# Nanobody design against a helix-turn-helix DNA-binding domain protein

The target was a helix-turn-helix DNA-binding domain protein, or possibly one domain of it. The site was largely helical, with hydrophobic side chains among charged ones and a few contributions from loops. All statements about binding here rest on computed structures and outcomes, not on experiments.

Target sequence: MTTTEYIYMTQDDYDALHDEVERLTEVNKRLKSQIRQQPSNSKKLTKSEVSQIRDMYRKGYKVTELAVIFDVNHSTVSRIVKHVYWKGI

Starting nanobody (VHH): QLQLVESGGGLVQAGGSMRLSCAASGSISGYIFGWHRQAPGKQRELVAAIPGDTSYADDSVKGRFTISRDNTKNTVYLQMNSLKVEDTAVYYCARFDSDGGKNYRYWGQGTQVTVSS

Folding the sequences together gives this model.
């Protein structure tokens, strides 16, 4: 009488590998998204960048466009352009 | 996945002209594009942008550099005239996106521009 032993983990290992591939794929996607971002509410704008923001705003560029270009919050752009009144400009 | 490939850089004599191209692997319509430059030992700085219908050029290059786009060729251009030695830098094309309240920036590899006296 011979007993054939099959490693049942072949099916379970296959399923686990599939789940791990899915998990790693999602992690990779999230990490790639993070690499593209420069998230910081404390980003320091240089004087040159503040001047560029104000100049572009005077030329009709939107706050939303400036926020994206300079990688700052909308509120930061708004503060730069609305809380600082221009003398003789 | 989006790819940006700059071309057109090289060596040019002061007072000369050069046109940079930024070829995108997909549609550029509706996106914000810009050109940045980085000279040795300096920070990368915005040179020109085209977020809508109106182009912008920084004061340092105003009247000399013009950004434009051709949506049919998925290409953004930087026309550089009256080049100066201080314009020597690596020039980078960038696309700027906003999605879900987050800012995304996609950079090309850069193209070297060298202006000799």
């Amino acid at each position: 009488m011979t007993t054939t032993e099959y490693i049942y983990m072949t099916q379970d290992d296959y399923d686990a590998l599939h789940d791990e591939v899915e998990r790693l794929t999602e992690v990779n996607k999230r990490l790639k998204s993070q690499i593209r971002q420069q998230p910081s509410n404390s980003k320091k704008l240089t004087k040159s960048e503040v001047s560029q923001i104000r100049d572009m705003y005077r030329k009709g560029y939107k706050v939303t466009e400036l926020a994206v270009i300079f990688d700052v919050n909308h509120s930061t752009v708004s503060r730069i352009v609305k809380h600082v009144y221009w003398k003789g400009i | 996945q989006l790819q940006l490939v700059e071309s057109g850089g090289g060596l040019v004599q002061a007072g000369g002209s050069m046109r940079l191209s930024c070829a995108a692997s997909g549609s550029i319509s509706g996106y914000i594009f810009g050109w940045h430059r980085q000279a040795p030992g300096k920070q990368r700085e915005l040179v020109a942008a085209i977020p809508g219908d109106t182009s912008y050029a920084d004061d340092s290059v105003k009247g000399r550099f013009t950004i434009s786009r051709d949506n049919t060729k998925n290409t953004v251009y930087l026309q550089m005239n009256s080049l100066k030695v201080e314009d020597t830098a690596v020039y980078y094309c960038a696309r700027f996106d906003s999605d879900g309240g987050k800012n995304y920036r996609y950079w090309g590899q850069g193209t070297q521009v060298t202006v000799s006296s």

Numbering runs sequentially along each chain and follows no antibody scheme. The site took in target Q52, D55, M56, K59, E65 and A67 to F70 in helices, and K43, Y61, D71 and V72 in loops. Each round modified the parent, meaning the best design so far, and was compared with it.

## 1. P51D+N103D

Together, P51D in CDR2 and N103D in CDR3 ranked lower and were dropped. Binder P51 had rested against target Y61 and E65, while binder N103 touched target V68 and hydrogen-bonded to D71 and the A67 backbone. The variant could not be placed reliably. Repulsion from target E65 and D71 was plausible, but neither change was tested alone.

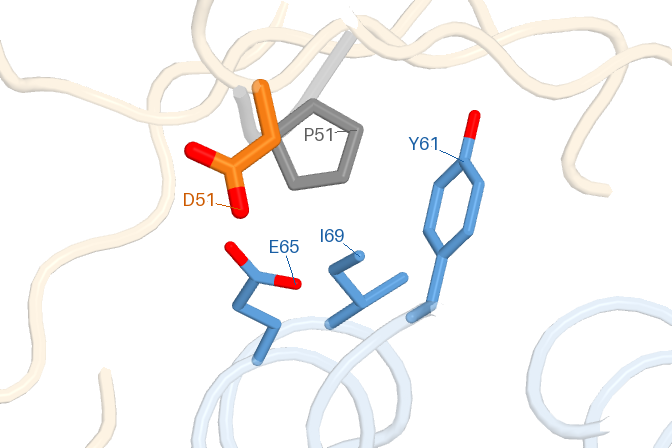
P51D overlaid on the parent's pose near target Y61, E65 and I69, with the old side chain gray, the new one orange and target residues blue. In every panel, a dashed line is a polar contact in that particular model; some don't hold up in repeat predictions, and the text doesn't count them.

## 2. N103H

N103H was predicted to be harmless, and the parent stayed. Histidine preserved the hydrogen bonds to target D71 and the A67 backbone and, in a shifted pose, lay against A67, V68, D71 and V72. The broader contact brought no evident advantage.

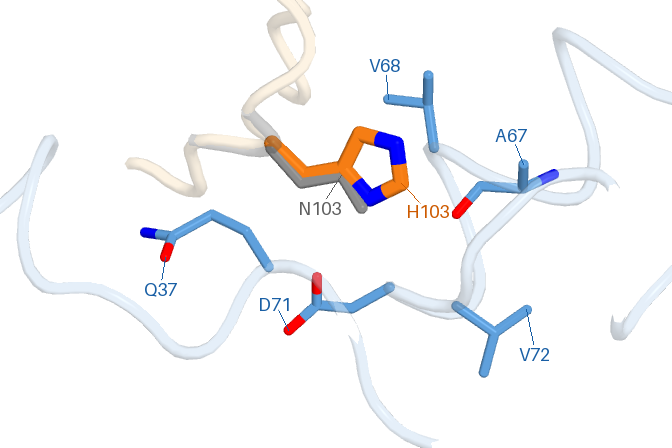
N103H near target A67, V68, D71 and V72, with the parent overlaid on the new pose.

## 3. R105A

The CDR3 change R105A left the ranking about the same and was not kept. Arginine had formed a salt bridge with target D71 but also sat near the positive K43. Alanine only grazed target I35 and R36, while binder N103 gained a hydrogen bond to the target V72 backbone. Losses and gains may have cancelled.

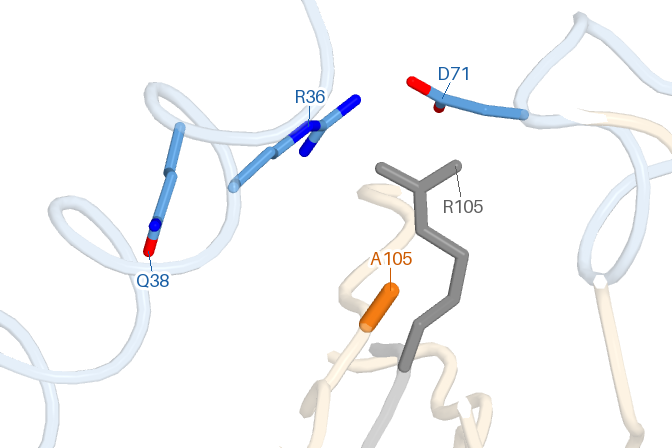
R105A with target R36, Q38 and D71.

## 4. K102R

K102R, also in CDR3, was expected to leave affinity essentially unchanged, so the parent stood. The pose moved, but neither positive side chain held a lasting contact with the target.

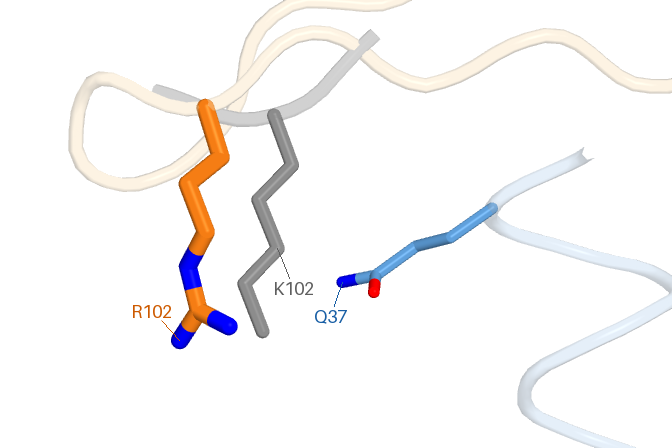
K102R with target Q37.

## 5. Y104R

With Y104R in CDR3, the design ranked about level with the parent and did not replace it. Tyrosine had leaned on target R36, whereas arginine found no stable partner. Binder N103 picked up a hydrogen bond to the target V72 backbone.

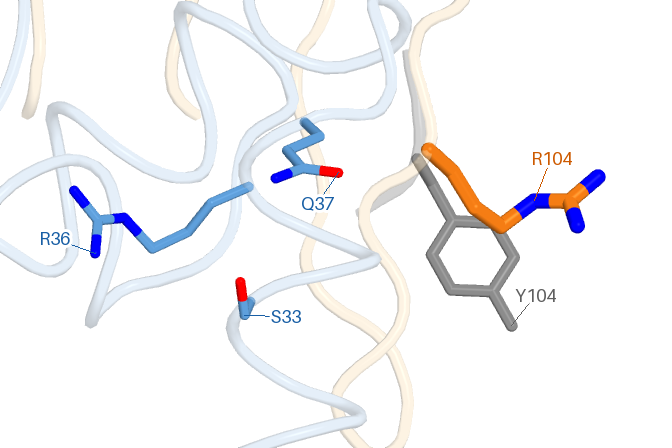
Y104R with target S33, R36 and Q37.

## 6. Y104H

Y104H was predicted to be harmless but was not adopted. Histidine made no persistent contact, the pose shifted, and binder Y106 also came away from target R36. With both tyrosine contacts gone at no clear cost, R36 appeared to contribute little.

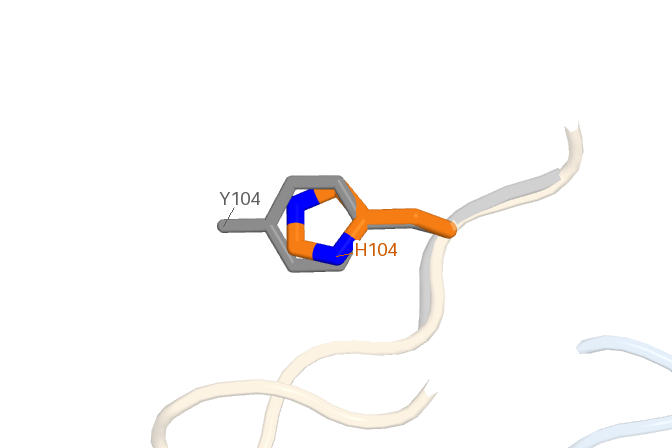
Y104H with the parent overlaid on the new pose and no target residue near enough to draw.

## 7. I28V+K102R

Pairing I28V in CDR1 with K102R made no appreciable difference to the ranking, and neither was carried forward. Both positions lacked consistent target contacts before and after these conservative changes.

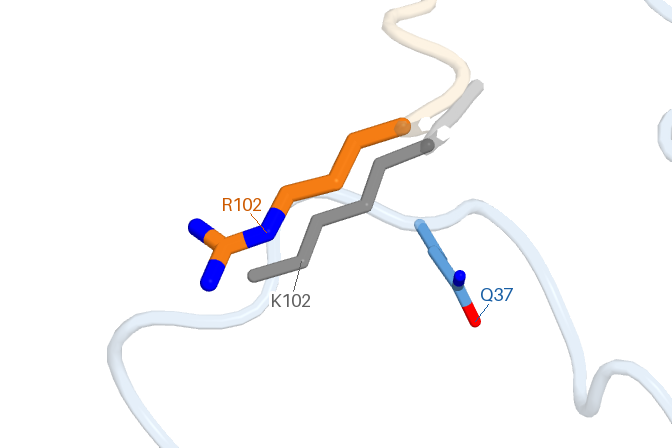
K102R, one change of the pair, with target Q37.

## 8. Y56W

Y56W in CDR2 ranked far higher and became the parent. Tyrosine had contacted target M56 and Y61, with a backbone hydrogen bond to Y61. Tryptophan retained all of this, reached target Q52 and added a hydrogen bond to D55. Its larger ring system, which carries an NH donor, probably suited this mix of hydrophobic and polar groups. As the pose adjusted, binder Y104 and Y106 left target R36.

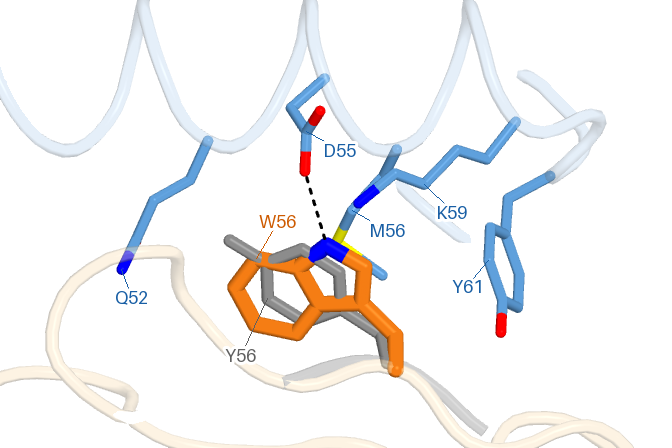
Y56W among target Q52, D55, M56, K59 and Y61, with the parent overlaid on the new pose.

## 9. F96W+S98W

The CDR3 pair F96W+S98W was expected to reduce affinity sharply and was discarded. Like phenylalanine, binder W96 lay against target V68 and I69, and it also hydrogen-bonded to their backbones. Binder W98 pressed on target V68, which serine had only brushed. However, the pose shifted and binder N103 lost its hydrogen bond to the target A67 backbone. The added bulk may have displaced the loop, though the blame could not be assigned to either change.

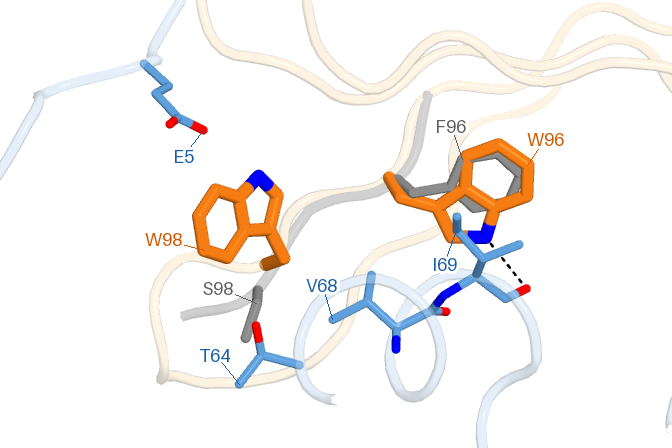
F96W+S98W near target T64, V68 and I69, with the parent overlaid on the new pose.

## 10. S55G

S55G in CDR2 was predicted to be helpful and joined Y56W in the parent. Serine and glycine made the same backbone hydrogen bond to target Y61, so the contacts did not explain the gain. Glycine permits backbone angles that other residues disfavor, which may have eased the fit next to binder W56.

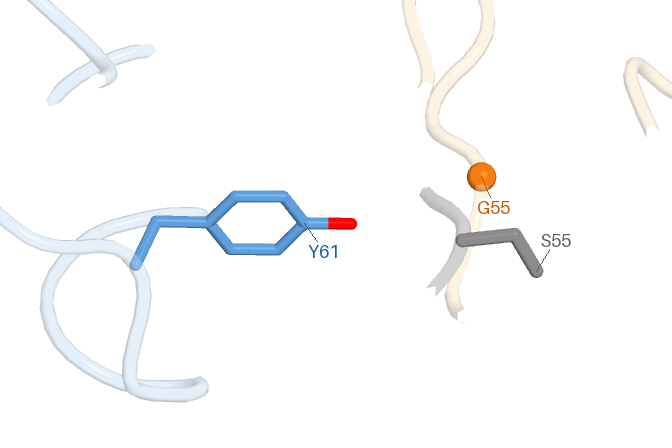
S55G with target Y61.

## 11. F96A

F96A ranked far lower, and phenylalanine stayed. The ring had covered target V68 and I69, whereas alanine scarcely reached V68. In the altered pose, binder I32 moved from target E65 to V68, and binder W56 and Y104 gained contacts with target I69. Binder T54 and N103 lost hydrogen bonds to target Y61 and V72, respectively. The rearrangement apparently could not make up for the missing ring.

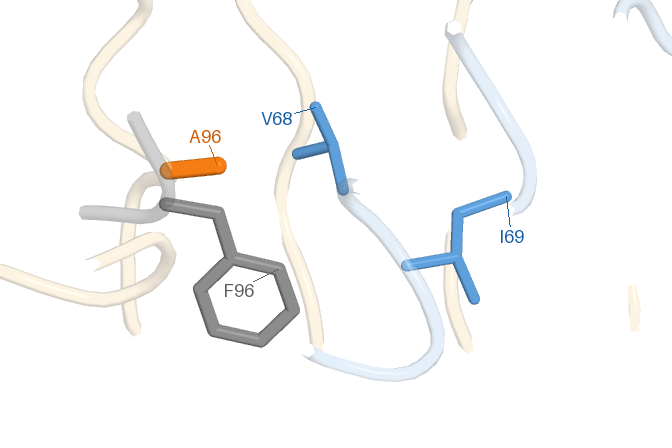
F96A with target V68 and I69.

## 12. W56M+N103Y

W56M+N103Y was predicted to be very harmful and was rejected. In this parent's model, binder W56 hydrogen-bonded to target Q52 and contacted Q52, M56 and F70. Binder N103 hydrogen-bonded to target D71 and the backbones of A67 and V72. No trustworthy pose emerged for the variant. Losing the tryptophan ring, crowding the target with tyrosine, or both could have been responsible.

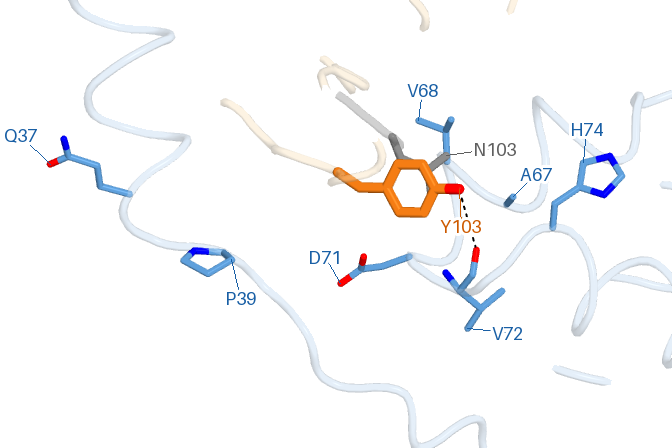
N103Y, one change of the pair, near target A67, V68, D71 and V72.

## 13. Y106W

Y106W in CDR3 ranked about even with the parent, which was retained. Tryptophan reached target I35, where tyrosine had made no regular contact. Added contact outside the main site seemed to be worth little.

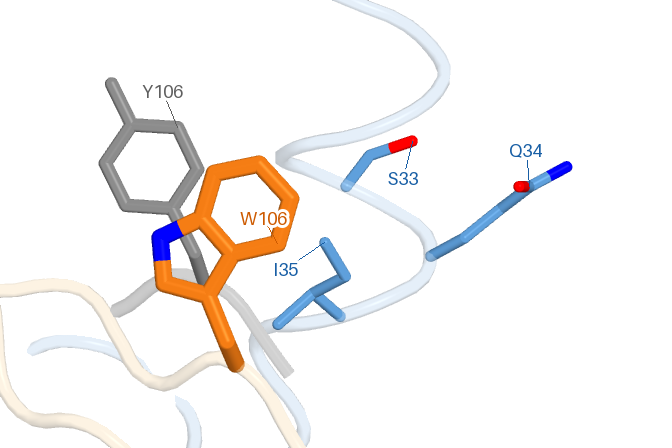
Y106W with target S33, Q34 and I35.

## 14. I32A+Y104Q

Combining I32A in CDR1 with Y104Q was expected to enhance affinity, and both changes entered the parent. Binder I32 had contacted target E65 and I69, but alanine only skimmed I69. Binder Y104 had lain against target R36 and Q37 in the parent's model, while glutamine engaged nothing consistently.

The pose shifted, and binder L46 gained a backbone hydrogen bond to target Q52. Binder W56 traded its hydrogen bond to target Q52 for bonds to D55 and, through the backbone, Y61. Binder L46 and A49 lost contact with target I69. Smaller side chains may have let the nanobody settle more favorably, although neither change was isolated.

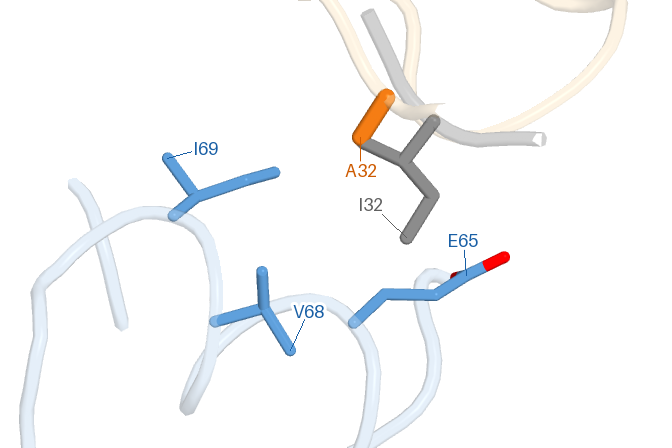
I32A, one change of the pair, with target E65, V68 and I69.

## 15. F96H+N103P

F96H+N103P was predicted to be harmless, leaving the parent in place. Histidine maintained the ring contact with target V68 and I69 and added a hydrogen bond to the I69 backbone. Proline still touched target D71 but gave up asparagine's hydrogen bonds to A67, D71 and V72. Binder A49 regained contact with target I69. Either the lost bonds mattered little or the gains offset them.

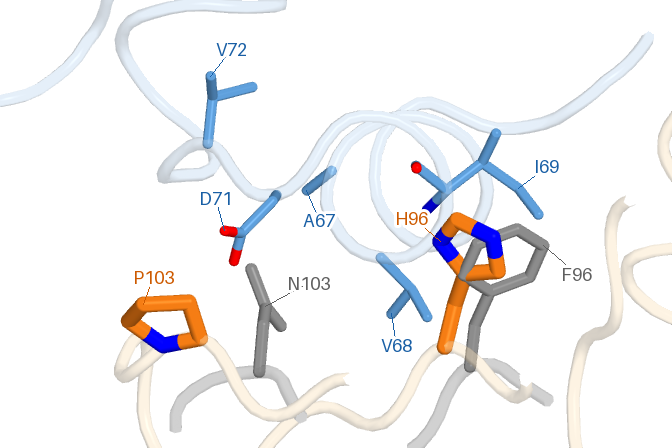
F96H+N103P with target A67, V68, I69, D71 and V72.

## 16. F96A

Repeated on the newer parent, F96A was expected to reduce affinity greatly and was dropped. Without the ring against target V68 and I69, the nanobody had no dependable placement. Similar results on two parents suggested that this contact anchored CDR3.

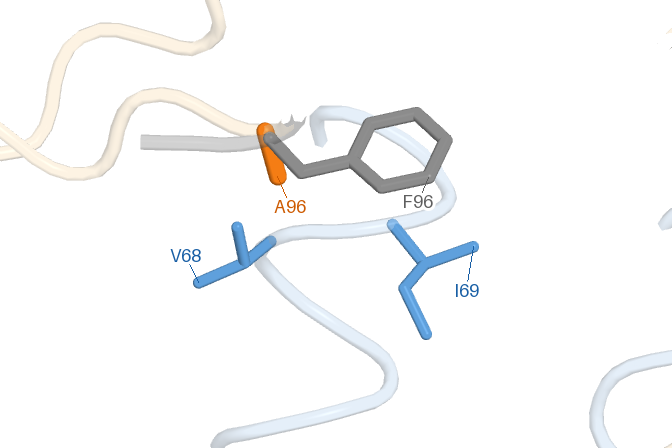
F96A overlaid on the parent's pose beside target V68 and I69.

## 17. S98Y

The ranking hardly moved with S98Y, so serine stayed. Either side chain made only glancing contact with target V68, though binder N103 gained a contact there. An aromatic residue was thus tolerated at binder position 98, hinting, without proof, that F96W had contributed to the loss in round 9.

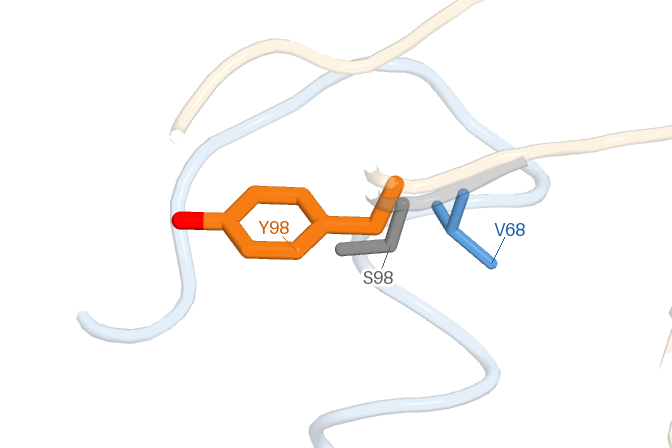
S98Y beside target V68, with the parent overlaid on the new pose.

## 18. D97S

D97S in CDR3 was predicted to be harmless and was not taken forward. Aspartate and serine both sat at the fringe of target V68, so the negative charge seemed to do little at the interface.

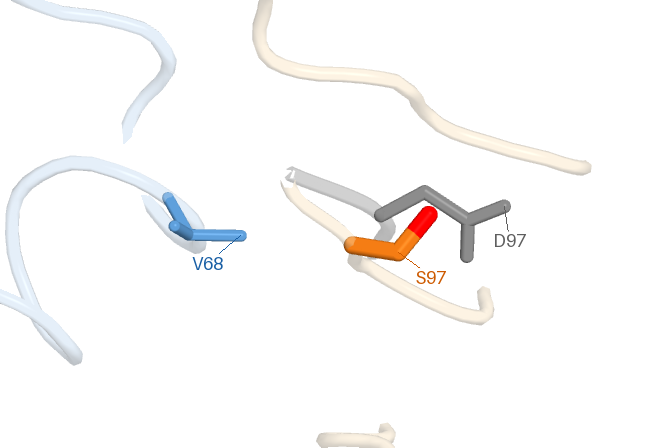
D97S with target V68.

## 19. W56Y

The reversion W56Y ranked far lower, and tryptophan was kept. Tyrosine still contacted target M56 and Y61 and preserved the backbone hydrogen bond to Y61, but it lost the Q52 contact and the hydrogen bond to D55. This mirrored round 8, supporting the inference that these interactions underlay tryptophan's advantage.

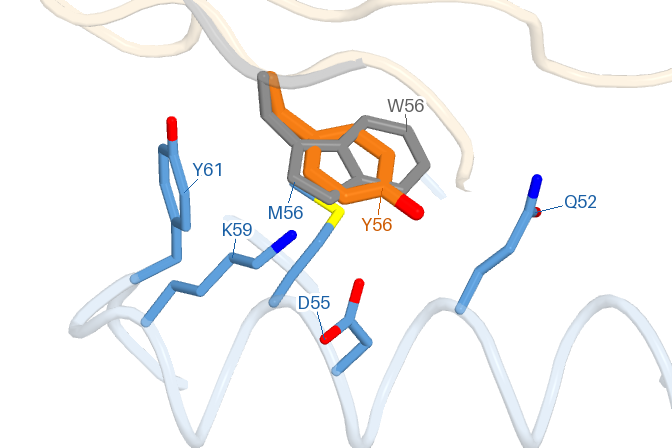
W56Y among target Q52, D55, M56, K59 and Y61, with the parent overlaid on the new pose.

## Final design

The best design came from round 14 and carried I32A+S55G+Y56W+Y104Q. It ranked far higher than the starting nanobody, and its interface was predicted with moderate confidence.

Final sequence: QLQLVESGGGLVQAGGSMRLSCAASGSISGYAFGWHRQAPGKQRELVAAIPGDTGWADDSVKGRFTISRDNTKNTVYLQMNSLKVEDTAVYYCARFDSDGGKNQRYWGQGTQVTVSS

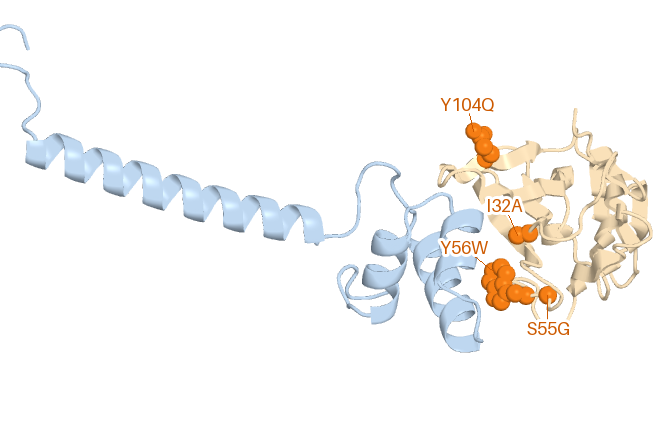
The whole final complex, with the target pale blue, the binder pale orange and side chains that differ from the start as orange spheres.

## What the predictions favored

Two aromatic binder positions appeared to carry the interface. At position 56, the predictions favored tryptophan, which spanned target Q52, M56 and Y61 and hydrogen-bonded to D55. At position 96, they favored a medium-sized ring against target V68 and I69: phenylalanine, or perhaps histidine, which was tested only alongside N103P.

Around these anchors, they favored glycine at binder position 55 and, as a pair, alanine at 32 with glutamine at 104. In the final model, binder T54, G55 and W56 made backbone hydrogen bonds to target Y61, binder L46 and D58 hydrogen-bonded to target Q52, and binder P51 rested on target Y61, E65 and I69. Binder position 103 accepted asparagine or histidine, and even proline when paired with F96H. Single changes at binder positions 97, 98, 102 and 104 to 106 made little difference.

The predictions argued most clearly against tyrosine at binder position 56 and alanine at 96. They also disfavored three pairs whose members were not separated: aspartates at 51 and 103 facing acidic target residues, tryptophans at both 96 and 98, and W56M+N103Y.